The target is an antitoxin SocA-like Panacea domain-containing protein.

Target sequence: MNDKLKAVIKYIIDIKQVKDVTPKKLQKLLYYVQSWHLALTAESDEDDEIMSSLMFPVDFEAWVHGPVIPEVYTHFKDYRGTSIDCSGFEIDYKNFLNEDEISSIDEVIEVYGNFDGNQLETLSHNEQPWQEARLGLEPLESSHNIISTKTIFHFYGERLV

Starting nanobody, numbered sequentially along the chain: QVQLQESGGGLVQAGGSLRLSCAKSGRGYHVIAMGWFRQAPGKEREFVAAITFRGGETNYADSVKGRFTILRDKGMNTAYLQMNSLEPEDTAVYYCAALMYSLRKGANEEFWGQGTQVTVSS

A model of the two together, with the target as the first chain:
């Protein structure tokens, strides 16, 4: 797990002290952090602009229960439905997150942080980026399909047009 | 606290140039568009120019077309108004204005700067 992603997770859990962060809730919060940061900072959907606008350089997959980073799933899966702990992350988030990135996380947590993982799953299921990556799949069919960052940019960014 | 920090005004002779700057500071709001309005003594405030931040689309009042150019630096949350071929009738207080989106509120809001005096002497 790269240090930027660890820094975001540690900031959510330890600094913002978001309540009841299960593995499912964490995945959805990470999805909305990345998605809104991309939509709020990228100027266009050109590949280089999108890449430089990501808070952390990982893809989300369109799993049955919403957007997931597989690496994060593997790390926290043993928590199941309990709140996660990142005390084992031996990093200072200030070395990896600039003020704009922190501002993005703060905004997302203000809006989404009080929802539980099931509510966030439902929200993501009703949005184009996840739906598009699931197109042609049965509702319970497993998938590793990548959620498009271009679709993320346009869908969340339409509020800025 | 969100603020619009204006600079670049002053006194210039006719035919001269000035460049106005408007920088958004503060968190929690995201610039959709910035622009300038101006108000001369005894007149109503009038639109001068505006630019959208995502698309870079510009719009100008007829009285300034070809003389003024609006630009933006999205990364610095700043717009610039390059004013060339200035005339005495351009003398006014220039107000930066911004339309911004708030994720927390789910809504757009207008913000105004305090104004910058531009004086063009003949």
């Amino acid at each position: 797990m790269n240090d930027k992603l660890k820094a975001v997770i540690k900031y959510i859990i330890d600094i913002k002290q978001v309540k009841d962060v299960t593995p499912k809730k964490l995945q959805k919060l990470l999805y909305y952090v990345q998605s809104w940061h991309l939509a709020l900072t990228a100027e266009s959907d050109e590949d280089d602009e999108i890449m430089s606008s990501l808070m952390f350089p990982v893809d989300f997959e369109a799993w049955v229960h919403g957007p997931v980073i597989p690496e994060v799933y593997t790390h926290f899966k043993d928590y199941r439905g309990t709140s996660i702990d990142c005390s084992g992350f031996e990093i200072d988030y200030k070395n990896f997150l600039n003020e704009d990135e922190i501002s993005s996380i703060d905004e997302v947590i203000e809006v989404y942080g009080n929802f539980d993982g099931n509510q966030l799953e439902t929200l993501s299921h009703n949005e184009q980026p996840w739906q598009e990556a699931r197109l042609g799949l049965e509702p319970l069919e497993s998938s590793h399909n990548i959620i498009s960052t271009k679709t993320i940019f346009h869908f969340y960014g339409e509020r800025l047009v | 606290q969100v603020q619009l920090q204006e600079s670049g005004g002053g006194l210039v002779q006719a035919g001269g140039s000035l460049r106005l700057s408007c920088a958004k500071s503060g968190r929690g709001y995201h610039v959709i568009a910035m622009g300038w309005f101006r108000q001369a003594p005894g007149k109503e405030r009038e639109f001068v120019a505006a630019i959208t931040f995502r698309g870079g689309e510009t719009n100008y009042a007829d009285s300034v077309k070809g003389r003024f150019t609006i630009l933006r630096d999205k990364g610095m949350n700043t717009a610039y108004l390059q004013m060339n071929s200035l005339e005495p009738e351009d003398t006014a207080v220039y107000y930066c204005a911004a339309l911004m989106y708030s994720l927390r509120k789910g809504a757009n809001e207008e913000f105004w700067g305090q104004g910058t005096q531009v004086t063009v002497s003949s």

All structures and binding outcomes here come from computation, and none has been measured.

## Design 1: p.Ile32Gln

In the binder's CDR1, p.Ile32Gln is a predicted gain for binding. Ile32 lies against target Leu160, whereas glutamine only grazes Leu160 and Leu40, so its own contacts do not explain the gain. Nearby, binder Gly28 gains a backbone hydrogen bond to target Ser103, suggesting that the loop settles differently. This design becomes the baseline.

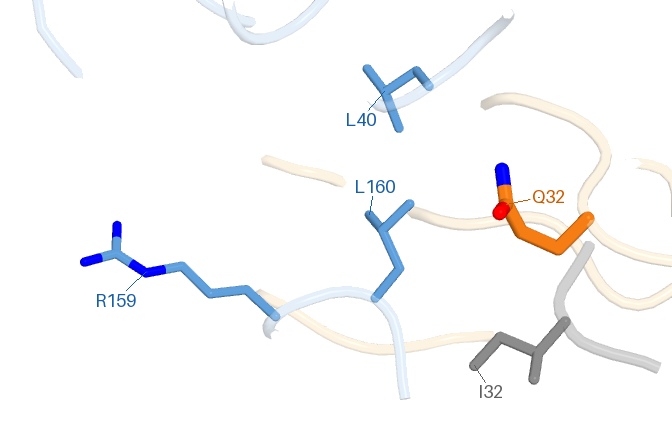
The p.Ile32Gln site, with the old side chain in gray, the new in orange, and target Leu40, Arg159 and Leu160 in blue. Only one of the repeated predictions is pictured each time, with dashes for its possible hydrogen bonds; the text follows the consensus of the predictions, so the two can differ.

## Design 2: p.Arg54Tyr

Predicted affinity after p.Arg54Tyr is sharply reduced. In CDR2, Arg54 hydrogen-bonds to the backbone of target Ala39 and Phe153 and rests against Phe153 and Gly157. The variant cannot be placed reliably on the target, probably because tyrosine cannot bridge backbone carbonyls as a guanidinium group can.

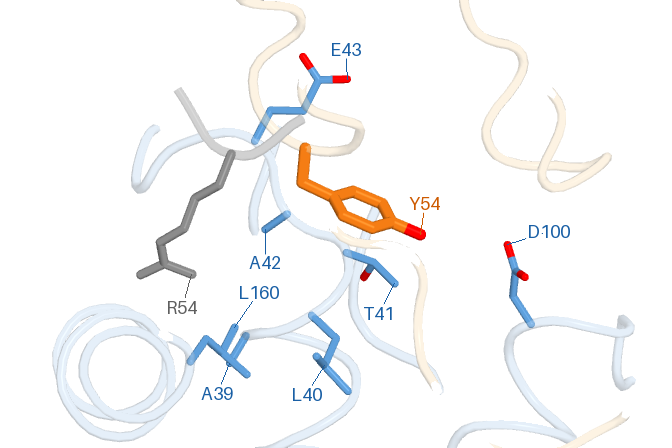
The p.Arg54Tyr site with target Ala39 through Glu43.

## Design 3: p.Tyr101Leu

Introducing p.Tyr101Leu into the baseline greatly weakens modelled binding. This CDR3 tyrosine contacts target Leu40 and Leu160 and hydrogen-bonds to the backbone of Arg159. Leucine is hydrophobic too, but shorter and without a hydroxyl, which may be why no dependable complex emerges.

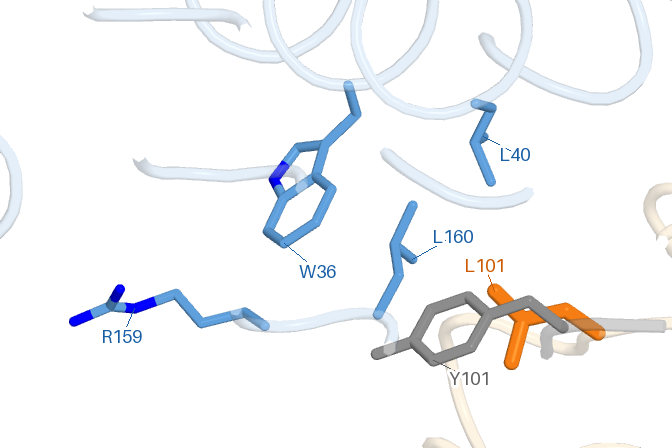
The p.Tyr101Leu site with target Trp36, Leu40, Arg159 and Leu160.

## Design 4: p.Leu103Phe

After p.Leu103Phe, the binder is expected to hold on far more loosely than the baseline. Leu103, in CDR3, nestles against target Trp36, Glu107 and Val108, with its backbone hydrogen-bonded to Glu107. The variant's placement is uncertain, and I suspect a flat ring fits poorly where the branched leucine sits.

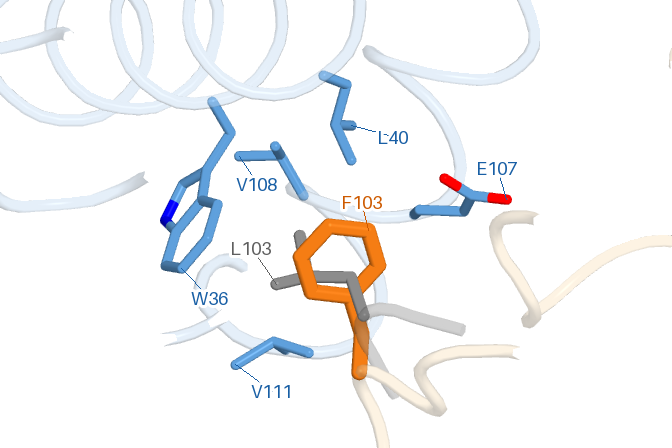
The p.Leu103Phe site with target Trp36, Glu107, Val108 and Val111.

## Design 5: p.Gly28Tyr + p.Arg54His

Against the baseline, p.Gly28Tyr + p.Arg54His is predicted to bind much worse, with no trustworthy binding mode. Tyrosine adds bulk where the CDR1 backbone bonds to target Ser103, and histidine probably lacks arginine's reach to target Ala39 and Phe153. Either could be responsible.

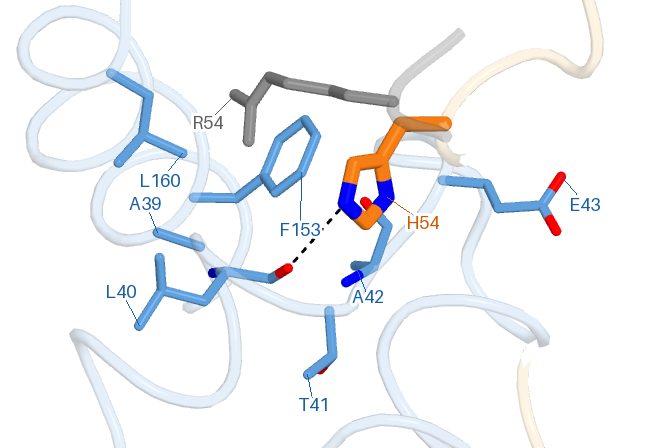
The p.Arg54His site with target Ala39 through Glu43 and Phe153.

## Design 6: p.Asn108Asp

Following p.Asn108Asp, the modelled complex is much less stable. Asn108 in CDR3 hydrogen-bonds to the backbone of target Leu160, while aspartate makes no lasting contact. The shapes are nearly identical, so the likely problem is trading an amide donor for a negative charge. Binder His30 also loses its hydrogen bond to target Ser104.

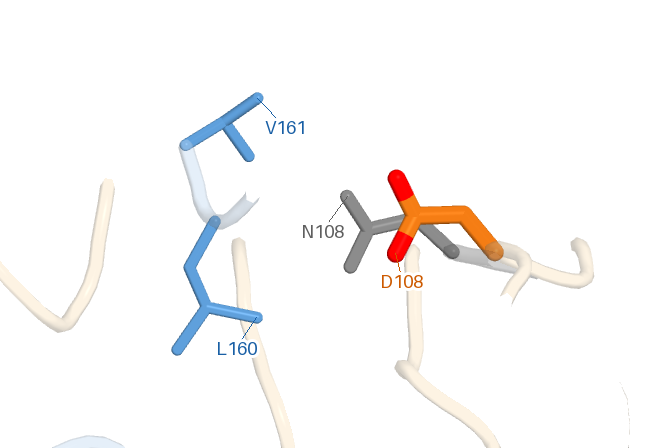
The p.Asn108Asp site with target Leu160 and Val161.

## Design 7: p.Arg27Ser + p.His30Asn

The CDR1 pair p.Arg27Ser + p.His30Asn is a large predicted loss. Arg27 forms a salt bridge with target Glu99 and touches Ile102, but serine merely brushes target Ser103. Asparagine keeps His30's contact with target Leu40 without its hydrogen bonds to Ser104 and Glu107. Both positions shed polar contacts, so I cannot apportion the loss.

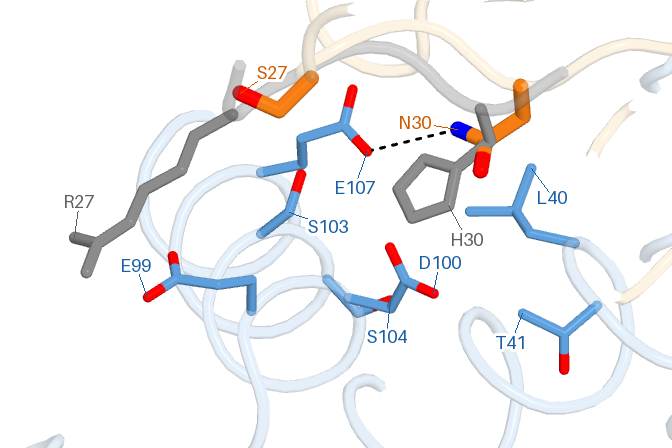
The p.Arg27Ser + p.His30Asn sites with target Leu40, Glu99, Ser103, Ser104 and Glu107.

## Design 8: p.Arg27Gln + p.Gln32Thr

Computed affinity after p.Arg27Gln + p.Gln32Thr is reduced. Neutral Gln27 skims target Glu99 and its neighbours but cannot form a salt bridge, and Thr32 gives up the light contact with target Leu40 and Leu160. The missing charge is a plausible cause, though this pair does not isolate it.

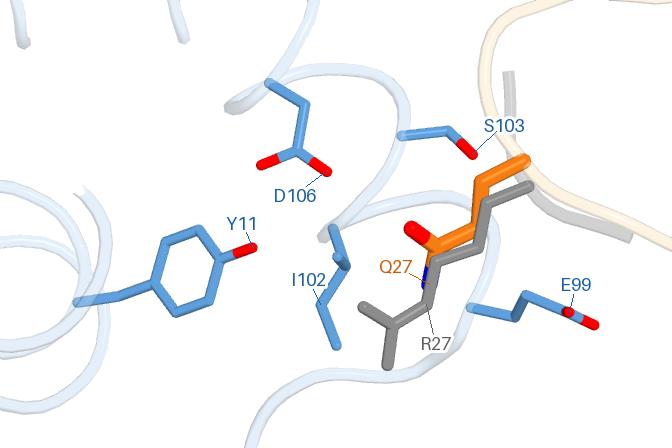
The p.Arg27Gln site with target Glu99, Ile102, Ser103 and Asp106.

## Design 9: p.Glu57Ser + p.Ala107Leu

Introducing p.Glu57Ser + p.Ala107Leu improves predicted binding. Neither position, in CDR2 and CDR3 respectively, touches the target consistently before or after, so contacts offer no explanation. Removing a negative charge could help against this acidic surface, or leucine could steady CDR3, but both are guesses. The pair joins p.Ile32Gln in the baseline.

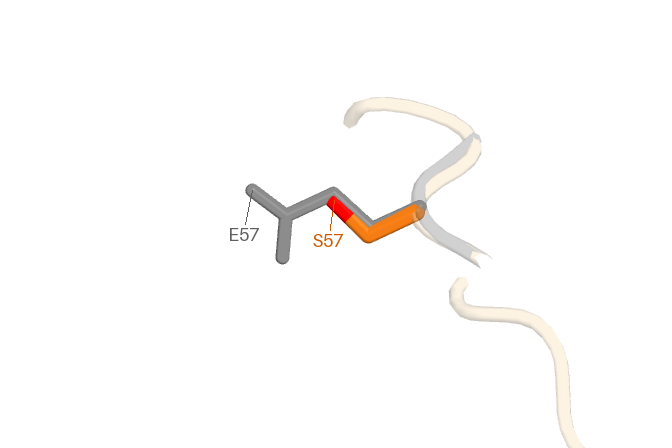
The p.Glu57Ser site, with no target residue near enough to draw.

## Design 10: p.Arg27Glu + p.Asn108Gly

With p.Arg27Glu + p.Asn108Gly, the binder's predicted grip is far looser, and its position on the target is unresolved. The first mutation puts a negative charge where arginine lies against target Glu99 and Ile102. The second removes the amide that bonds to the backbone of target Leu160. Repulsion and the missing bond could each contribute.

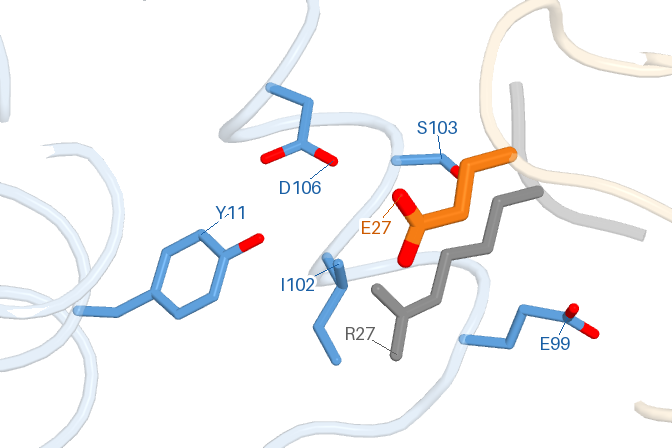
The p.Arg27Glu site with target Glu99, Ile102, Ser103 and Asp106.

## Design 11: p.Arg54Phe

The p.Arg54Phe variant is computed to bind much worse than the baseline and finds no convincing orientation. Phenylalanine could in principle lean on target Phe153, but its ring cannot replace the hydrogen bonds to the Ala39 and Phe153 backbone. Taken with tyrosine, this suggests the site needs arginine's reach and donors more than an aromatic partner.

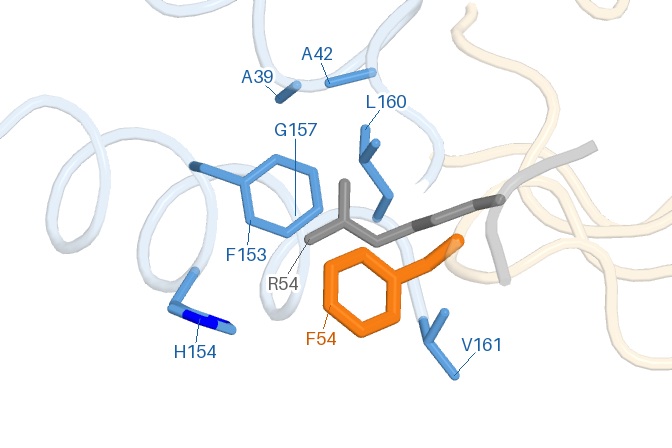
The p.Arg54Phe site with target Ala39, Phe153, His154 and Gly157.

## Design 12: p.Tyr101Leu

Following p.Tyr101Leu, now on the updated baseline, the predicted complex is again far less stable and poorly defined. Tyr101 makes the same contacts here, with target Leu40, Leu160 and the Arg159 backbone. The repeat does not tell us whether the ring or the hydroxyl matters more.

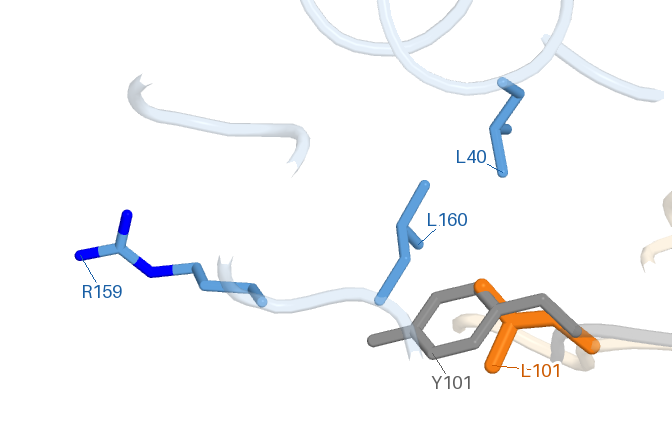
The p.Tyr101Leu site with target Leu40, Arg159 and Leu160.

## Design 13: p.Leu103Tyr

The mutation p.Leu103Tyr is a large loss for modelled binding and leaves no credible docked arrangement. A hydroxyl might seem useful near target Glu107, but it comes on the same ring as phenylalanine's. Shape again looks like the obstacle between target Trp36 and Val108.

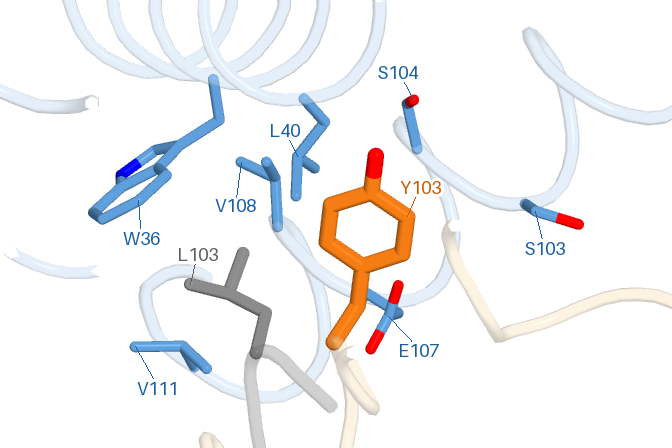
The p.Leu103Tyr variant laid onto the baseline's pose, with target Trp36, Glu107, Val108 and Val111.

## Design 14: p.Leu103Lys

Expected affinity after p.Leu103Lys is greatly reduced, and the binder's placement is unreliable. Lysine could conceivably pair with target Glu107, but leucine also lies against Trp36 and Val108. Putting a charge among those nonpolar groups would probably cost more than a salt bridge returns.

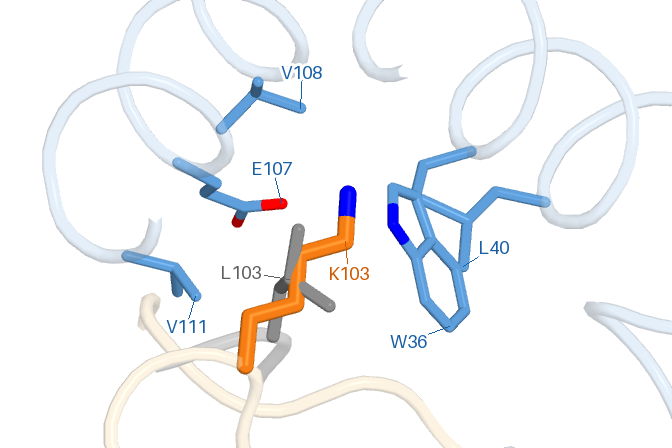
The p.Leu103Lys site with target Trp36, Glu107, Val108 and Val111.

## Design 15: p.Gly28Thr + p.Asn108Arg

Introducing p.Gly28Thr + p.Asn108Arg weakens predicted binding. Thr28 keeps the backbone hydrogen bond to target Ser103, although binder Arg27 slips off target Ile102. Arg108 only brushes target Leu160 and Val161, losing asparagine's hydrogen bond. Both the CDR1 shift and the lost bond may matter.

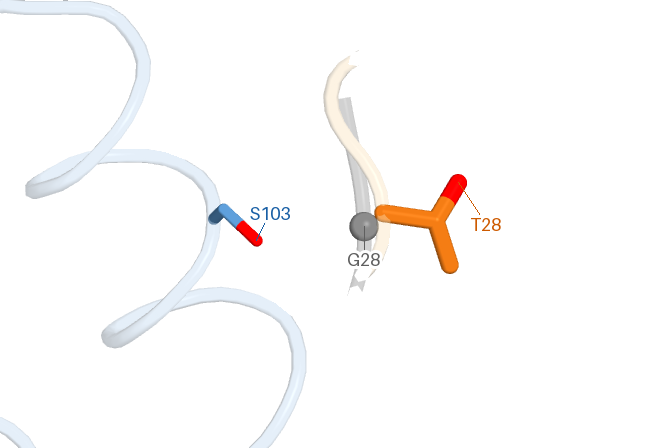
The p.Gly28Thr site with target Ser103.

## Design 16: p.Gly28Val

After p.Gly28Val, the binder is predicted to hold on more loosely than the baseline. Valine keeps the backbone bond to target Ser103 and adds contact with Asp100. However, binder Arg27 leaves target Glu99 and Ile102, and binder His30 loses a hydrogen bond to the Asp100 backbone. Glycine's small size or flexibility probably helps its neighbours seat themselves.

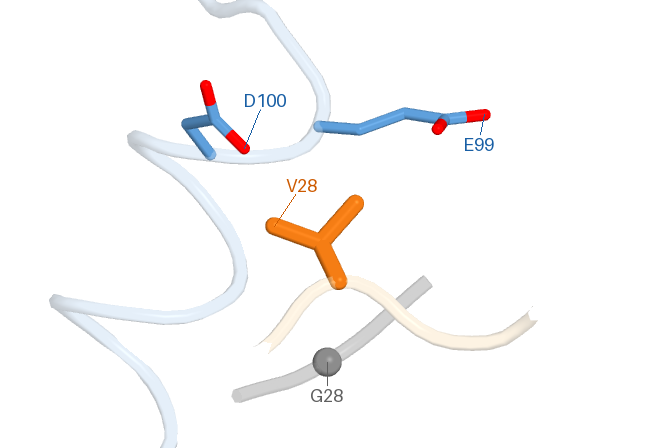
The p.Gly28Val site, with the old binder laid onto the new pose, beside target Glu99 and Asp100.

## Design 17: p.Leu103Ser

Compared with the baseline, p.Leu103Ser is modelled to bind far worse, with no well-defined complex. Serine is probably too small and polar to cover target Trp36 and Val108. With aromatic and charged replacements also faring badly, this site appears to need both leucine's shape and its hydrophobicity.

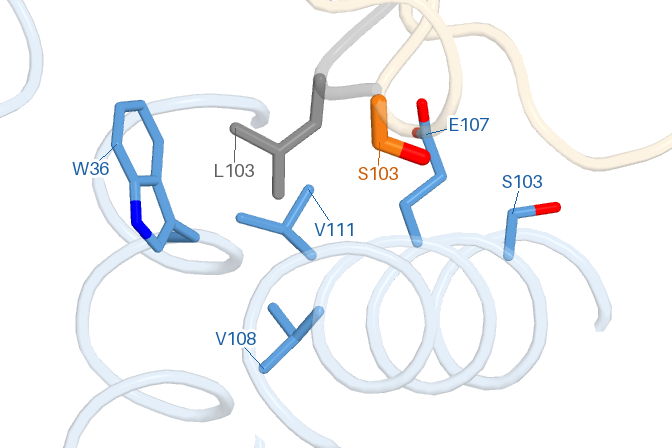
The p.Leu103Ser variant laid onto the baseline's pose, with target Trp36, Glu107, Val108 and Val111.

## Design 18: p.His30Gly

Following p.His30Gly, the predicted complex is more stable. Histidine's hydrogen bonds to target Asp100, Ser104 and Glu107 disappear, but Gly30 bonds backbone to backbone with target Leu40. CDR1 rearranges around it: Tyr29 settles against target Leu40, Gly28 switches its hydrogen bond from target Ser103 to Asp100, and Arg27 leaves target Glu99 for a salt bridge with Glu107. Removing the side chain seems to permit a fit that the earlier asparagine variant does not reach. This mutation is kept.

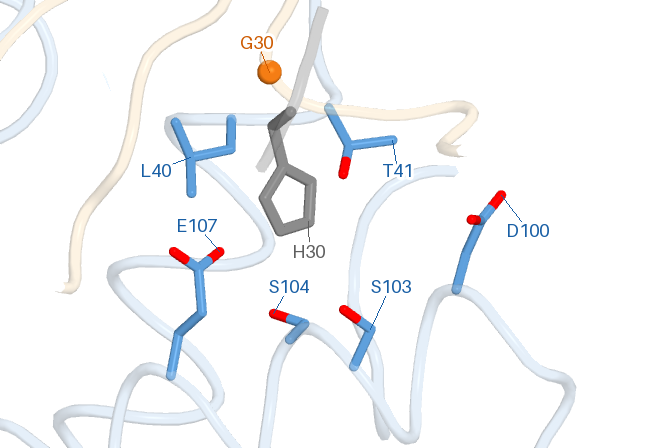
The p.His30Gly site with target Leu40, Asp100, Ser103, Ser104 and Glu107.

## The best design and what the target favors

The best design carries p.His30Gly + p.Ile32Gln + p.Glu57Ser + p.Ala107Leu. It is predicted to bind far better than the starting nanobody, with a confidently modelled interface.

Final sequence: QVQLQESGGGLVQAGGSLRLSCAKSGRGYGVQAMGWFRQAPGKEREFVAAITFRGGSTNYADSVKGRFTILRDKGMNTAYLQMNSLEPEDTAVYYCAALMYSLRKGLNEEFWGQGTQVTVSS

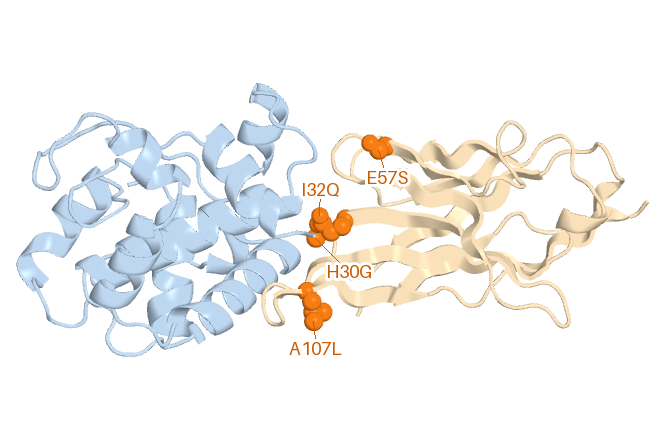
The final complex, with the target in pale blue, the binder in pale orange and the mutated side chains as orange spheres.

The predictions favor keeping three binder anchors. Leu103 supplies a branched hydrophobic side chain against target Trp36, Val108 and Val111. Tyr101 covers target Leu40 and Leu160, and Arg54 reaches the backbone of target Ala39 and Phe153. A neutral amide is preferred at binder position 108, which in the final model bonds to the backbone of target Val161.

In CDR1, they favor glutamine at 32 and glycines at 28 and 30, with Tyr29 lying against target Leu40 and hydrogen-bonding to Ser103, Ser104 and Glu107. Positive side chains appear to suit the acidic surroundings: binder Arg27, Arg72, Lys74 and Arg104 pair with target Glu107, Glu43, Glu49 and Glu110, respectively. Of these, only Arg27 is varied, and never alone. Binder Ser57 and Leu107 are favored as a pair, without direct contact.

The changes to avoid, by these predictions, are aromatic rings at binder position 54, leucine at 101, aromatic or polar replacements at 103, aspartate at 108, added bulk at 28, and probably the loss of positive charge at 27.